# Designing a minibinder for a bacterial ACT domain-containing protein

Target sequence: MRDLAIHVTHRPGEIARVATALGRKDVNIKSIAGMGMNTQGIIRIIPDDIEAARSALQDANIRFEESELATALLENKAGELAEVASKLMNVNVNIHAIYVIGLDGELVEVAMAVDDIKKAKKALE

Starting binder sequence: SDNVQIQFGGRDADGKEVVDPNDASLPLEERIKKMAELFEEAFDNLTEESEKKIQDAVDELNKKGKTAMRKVEITLPSGRKLELRVLVIKN

Predicted starting complex, target first:
Amino acid sequence: MRDLAIHVTHRPGEIARVATALGRKDVNIKSIAGMGMNTQGIIRIIPDDIEAARSALQDANIRFEESELATALLENKAGELAEVASKLMNVNVNIHAIYVIGLDGELVEVAMAVDDIKKAKKALE
Amino acid sequence: SDNVQIQFGGRDADGKEVVDPNDASLPLEERIKKMAELFEEAFDNLTEESEKKIQDAVDELNKKGKTAMRKVEITLPSGRKLELRVLVIKN
């Protein structure tokens, strides 16, 4: 599972340009997250077809970074997210983003963009 | 370093999708329009009331001192209600 971190400038029409590029390539989006509250806009997406999404952004000359996501299955109760984050912090792994990608009454599946995917996967085994 | 994240496009407690930008039953032009509305409403066109609700949630989560999230319901400019997840990530 991979995400794309898409850089958007705070100018009229930049969001429409991203949406048009992805829509023209028939890119399906599983999750969308916004990052930052200030002048630099980053939109993160989890597409179904990473190759189509990458091609769409490249063809539109849109700046992005791509990363592999670490996944975890958590109990649906308070403190579980903090516990997973602490496991990664204890091995010096930074979390750039967290997506809730699955939810039922008992379990929550999360995907995390991290700075060290190998360490993250090992810590979560 | 601490990060603030707003996530949407998930499912509610009943498993129903809150926002579906990828409805394959729609023509391509309608899907482009829905995707543009999704991005713009989520990131550029929030009302002052919705921005305040989000900021209040961020302030509450920051006080916890640990990575946490909560749900926030906002009203989009179209009048449609949307459930967001506001996350504060502590590294």

All structures and binding effects described here are computed predictions, not measurements.

1. Is V4I, in the binder's first strand, likely to reinforce the interaction with the target? No, it is likely left as is. V4 only grazes target G34, M35 and G36, while isoleucine rests against G36 and forms a backbone hydrogen bond with it. Binder Q7, however, loses side-chain packing with target V100. The parent sequence, meaning the best design so far, remains the starting one.

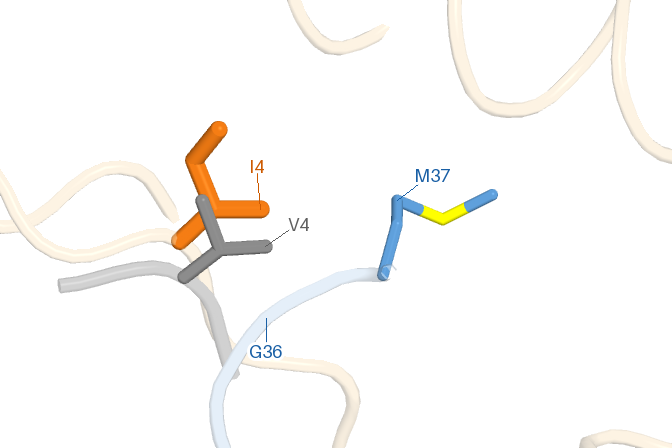
V4I near target G36 and M37, with the old side chain gray, the new one orange and target residues blue. In every panel, a dashed line is a polar contact in that particular model; the text goes by what most predictions agree on, which may be fewer bonds.

2. How would you characterise the impact of F39L on the bound state? The modelled bound state is stabilised. In the binder's first helix, F39 reaches a broad hydrophobic patch that includes target I15, V18, L22, I29, I32 and I43. Leucine keeps only I15 and I32, while binder Q55 gains target M37. Fewer contacts do not explain a gain, but a smaller side chain may seat the helix more comfortably. F39L joins the parent sequence.

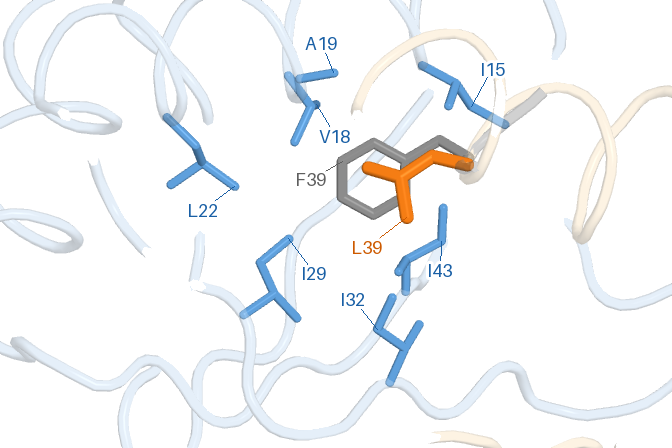
F39L with target I15, V18, A19, L22, I29, I32 and I43.

3. Does L28F strengthen or weaken the complex? It is predicted to weaken it. Helix residue L28 scarcely reaches target G23 and D26, whereas phenylalanine lies against G23 and R24. That contact may cost more than it earns, since binder G10 loses its backbone hydrogen bond with target K30. L28 stays.

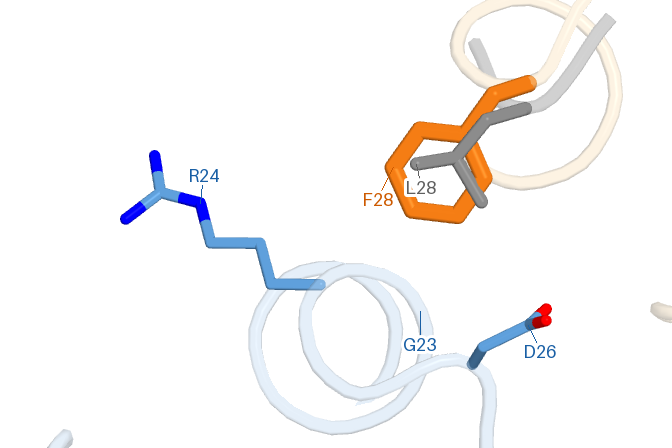
L28F beside target G23, R24 and D26.

4. How does E40I rate as a modification to binding? Very harmful, most likely. From the first helix, E40 contacts target I15 and A16 and hydrogen bonds to the A16 backbone. Isoleucine retains only the I15 contact. A carboxylate probably suits the start of this target helix, where backbone NH groups need partners, so E40 is kept.

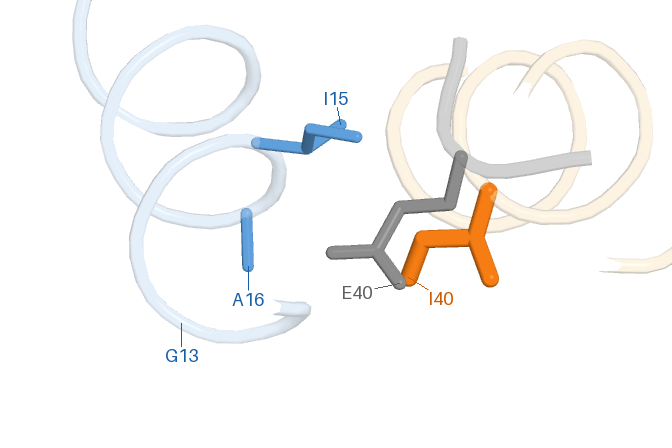
E40I with target G13, I15 and A16.

5. Is there any binding benefit from R11V? None, it is a large predicted liability. Binder loop residue R11 sits near the like charge of target K30, but forms backbone hydrogen bonds with target I101 and L103. Valine removes the charge and touches G102 and L103, yet loses those bonds, which appear to matter more. The substitution is dropped.

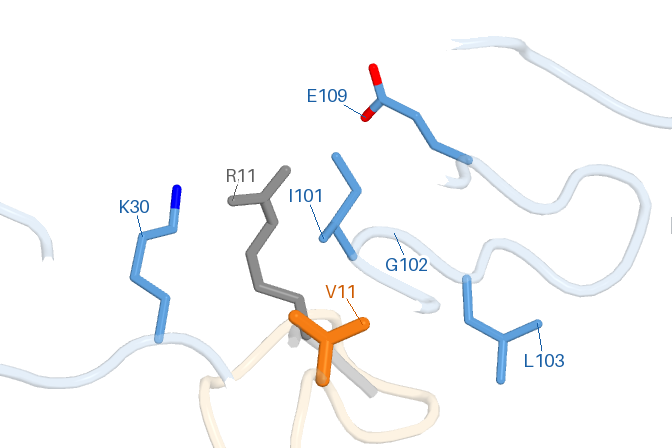
R11V among target K30, I101, G102, L103 and E109.

6. Is R31W likely to reinforce the interaction? No, it is likely to undermine it severely. R31, in the binder's first helix, forms a salt bridge with target D26, while tryptophan finds no lasting partner. Backbone bonds from binder G10 to target K30 and binder R11 to target I101 also disappear. The charge pair may help position the binder, and R31 stays.

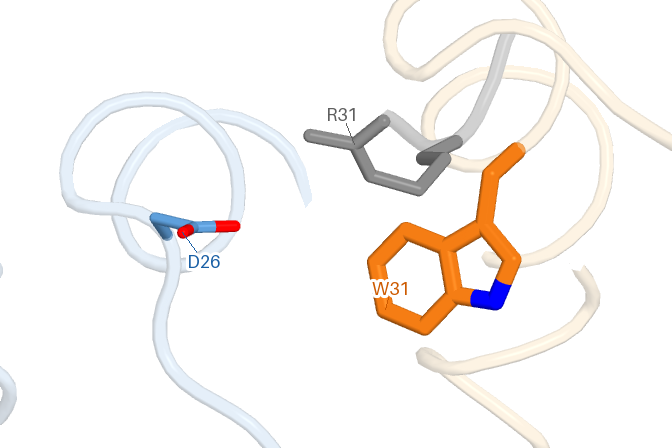
R31W next to target D26.

7. What impact does R11F have on the bound state? The bound state is predicted to be destabilised. The ring lies along target I101, G102 and L103, but the loop again loses its backbone bonds there, and binder R31 loses its salt bridge. As with valine, hydrophobic contact seems a poor exchange for those bonds. R11 remains.

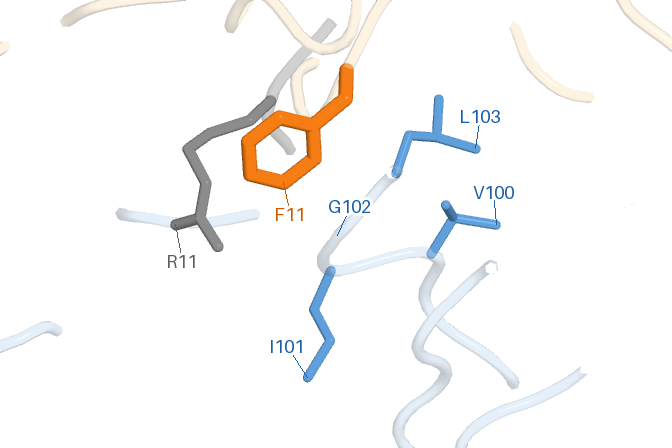
R11F with target V100, I101, G102 and L103, the old binder superposed on the new pose.

8. Does A68V strengthen or weaken the complex? It weakens the modelled complex. In the binder's second strand, alanine and valine alike only brush target L81. The contacts do not explain the decline, and A68 is retained.

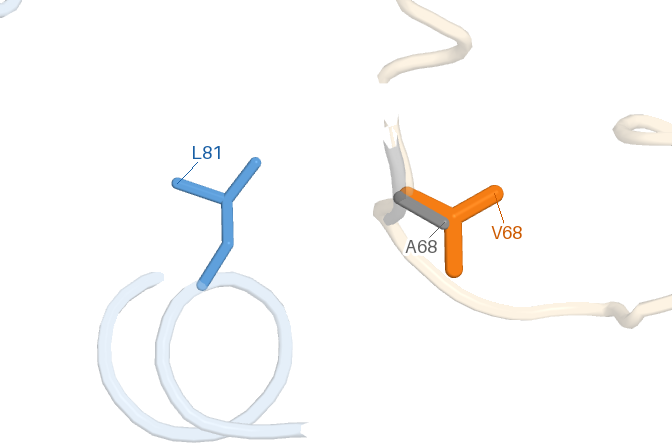
A68V near target L81.

9. How would you rate L87Q for binding? Very harmful, most likely. L87, in the binder's third strand, rests against target I98. Glutamine exchanges that packing for a hydrogen bond to the I98 backbone. A polar amide probably covers this hydrophobic spot poorly, so the parent sequence keeps leucine.

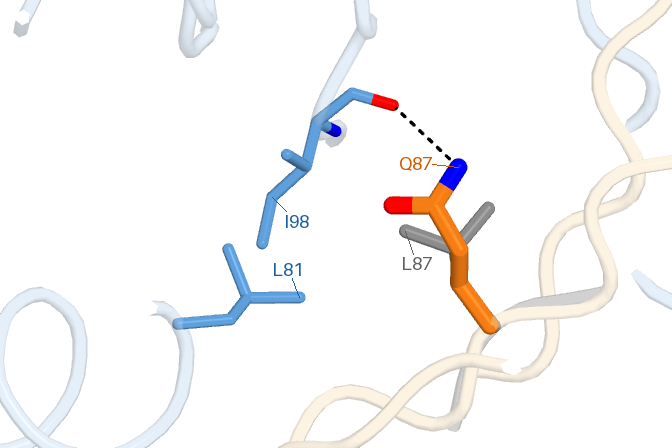
L87Q with target L81 and I98.

10. Does R85L bring any binding benefit? No, it is a predicted liability. Both side chains contact target V100 from the third strand, so the local packing offers no explanation. Elsewhere, binder Q7 loses its hydrogen bond to target S31, and binder G10 its bond to target K30, suggesting an indirect effect. R85 stays.

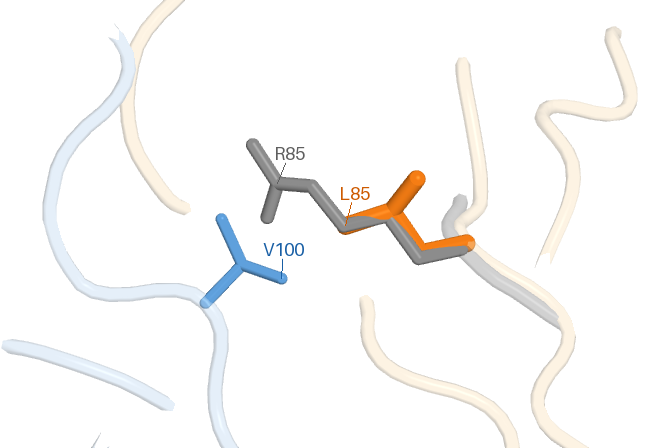
R85L beside target V100.

11. Is the interaction likely to be reinforced by F8I? No, it is likely undermined. F8, in the first strand, lies against target I32 and hydrogen bonds through its backbone to S31 and I32. Isoleucine keeps only the bond to I32. The ring's longer reach may hold this end of the strand in place, and F8 is kept.

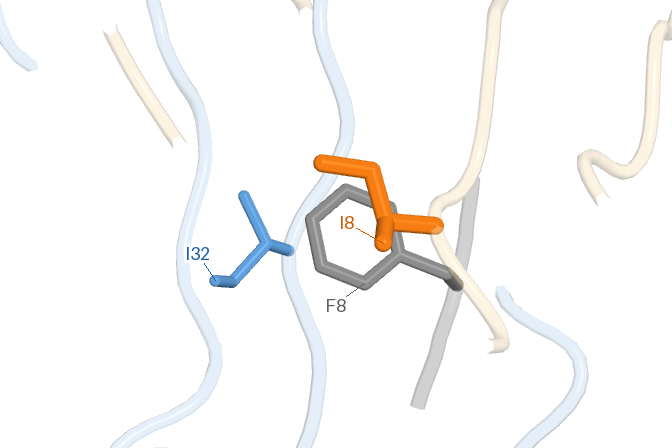
F8I beside target I32.

12. How would you characterise the effect of N3Q on the bound state? It is stabilised, according to the prediction. Near the start of the first strand, N3 contacts target M35. Glutamine preserves this and adds a hydrogen bond to the backbone of target I95, probably because an extra methylene brings the amide within reach. N3Q joins F39L in the parent sequence.

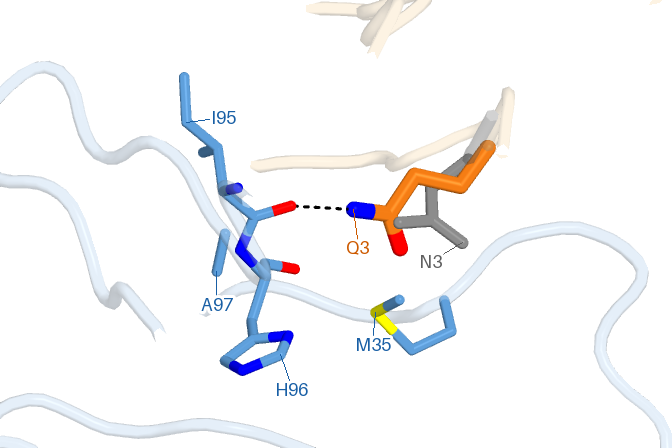
N3Q with target M35, I95, H96 and A97.

13. Does Q5P strengthen or weaken the complex? It is predicted to weaken it greatly. Q5 lies against target A33 and A97 and hydrogen bonds to the I98 backbone. With proline, the binder cannot be placed reliably, so its new contacts are unknown. Proline lacks both the side-chain amide and a backbone NH, and plausibly distorts the first strand. Q5 stays.

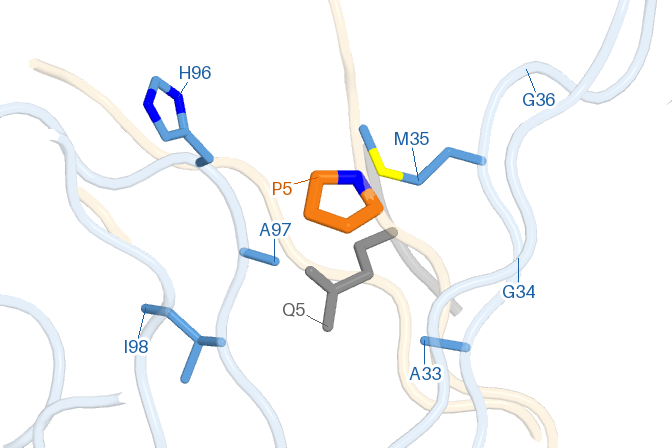
Q5P near target A33, G34, M35, A97 and I98.

14. How does A36V rate as a change to binding? Harmful, most likely. A36, in the first helix, touches target A16, and valine extends the contact to A19. However, binder L39 gains target A19 while losing I15. The branched side chain may nudge the helix out of its preferred seat, so alanine remains.

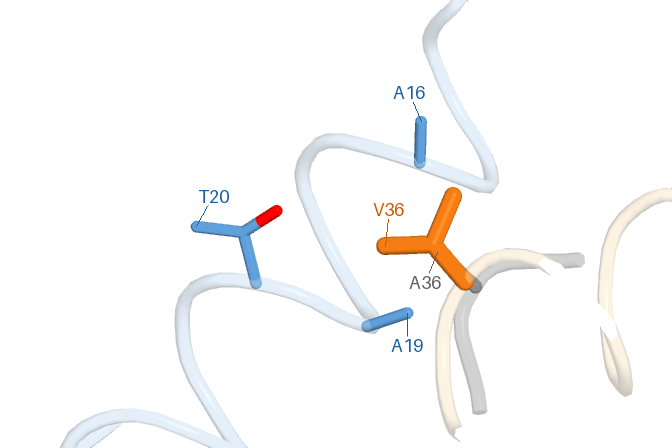
A36V facing target A16, A19 and T20.

15. Is any binding benefit expected from Q7W? None, it is a major predicted liability. From the first strand, Q7 hydrogen bonds to target S31 and the V100 backbone while contacting A33 and Y99. Tryptophan trades those bonds for one to the I98 backbone and spreads onto G34, M35 and R44. The binder shifts, and its Q3 and V4 lose their hydrogen bonds to the target. The ring seems too bulky for the original pose, and Q7 is retained.

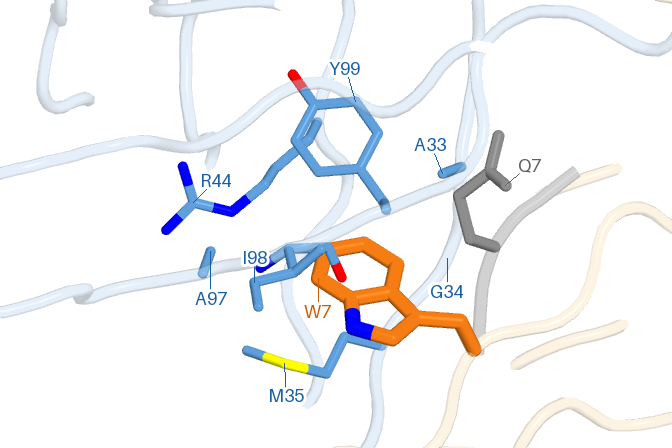
Q7W among target A33, G34, M35, R44, I98 and Y99.

16. Is I6L likely to reinforce the interaction? No, it is likely to undermine it badly. Both residues make the first strand's backbone bond with target G34, but with leucine, binder R11 loses its bonds to target I101 and L103. Beta-branched isoleucine favors strand geometry, which may keep the following loop aligned. I6 stays.

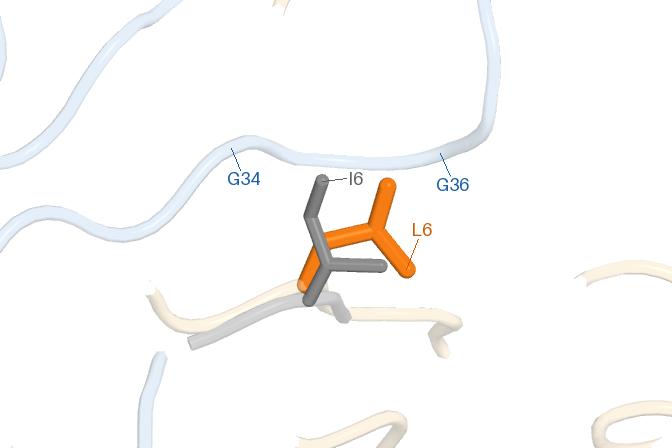
I6L near target G34 and G36.

17. What does R11Y do to the bound state? The modelled bound state is strongly destabilised. Tyrosine only skims target L103, and the loop's backbone bonds to I101 and L103 vanish. Valine and phenylalanine lose them too, so arginine may support a loop shape that these replacements do not. R11 is kept.

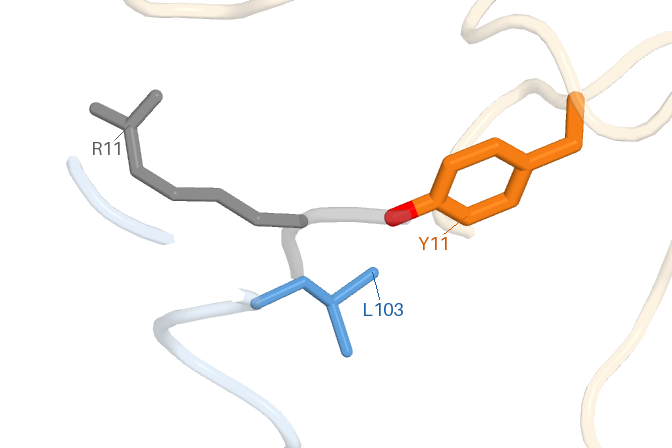
R11Y near target L103, the old binder superposed on the new pose.

18. Does L87G strengthen or weaken the complex? The prediction is a much weaker complex. Glycine gives up the packing against target I98, makes no steady contact of its own and may loosen the third strand. Together with L87Q, this suggests a need for a hydrophobic side chain here. L87 remains.

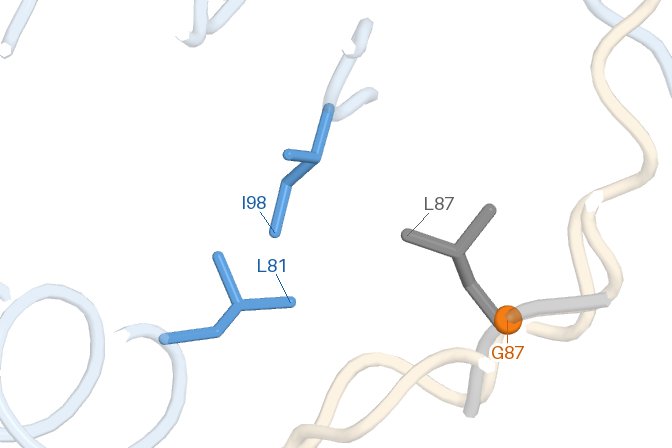
L87G with target L81 and I98.

19. How would you rate A13L for binding? Very harmful, most likely. Binder loop residue A13 makes glancing contact with target L103, and leucine makes none that persists. Nearby, binder R11 loses its backbone bonds to target I101 and L103, hinting that the larger side chain rearranges the loop. A13 stays.

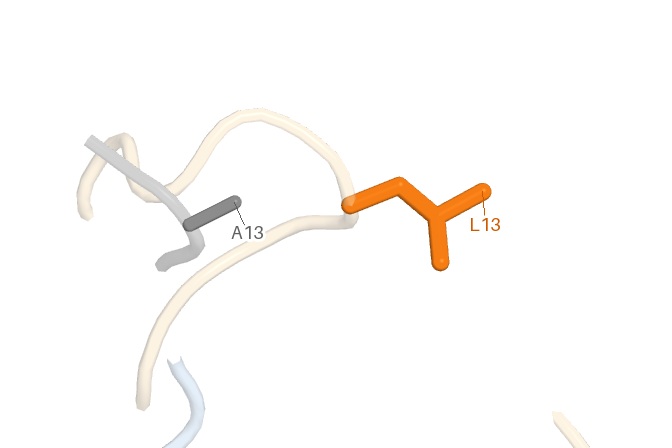
A13L, the old binder superposed on the new pose, with no target residue close enough to draw.

The best design carries N3Q and F39L. It is predicted to bind far better than the starting design, with a confidently modelled interface.

Final binder sequence: SDQVQIQFGGRDADGKEVVDPNDASLPLEERIKKMAELLEEAFDNLTEESEKKIQDAVDELNKKGKTAMRKVEITLPSGRKLELRVLVIKN

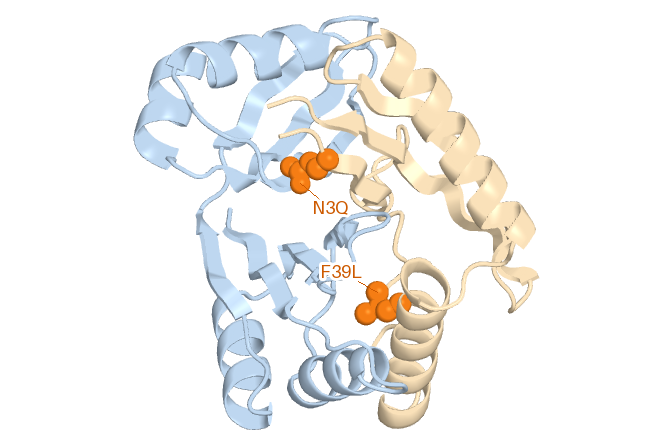
The final complex, with the target pale blue, the binder pale orange and the side chains that differ from the start as orange spheres.

For this target, the predictions favor a first strand whose backbone pairs with target G36, G34 and I32, followed by a loop that bonds to target K30, I101 and L103. On the binder, glutamines at 3, 5 and 7 reach the target backbone at I95, I98 and V100. Position 4 accepts valine or isoleucine, while I6, F8, R11 and a small A13 are preferred to the alternatives tried.

In the binder's first helix, the predictions favor a positive charge at 31 opposite target D26, a small side chain at 36, leucine over phenylalanine at 39, and glutamate at 40 beside target I15 and A16. The third strand does best with hydrophobic L87 against target I98 and with R85 over target V100.

They argue against proline in the pairing strand, aromatic bulk at binder positions 7, 11, 28 and 31, and extra hydrophobic contact gained at the expense of the hydrogen bonds or the salt bridge.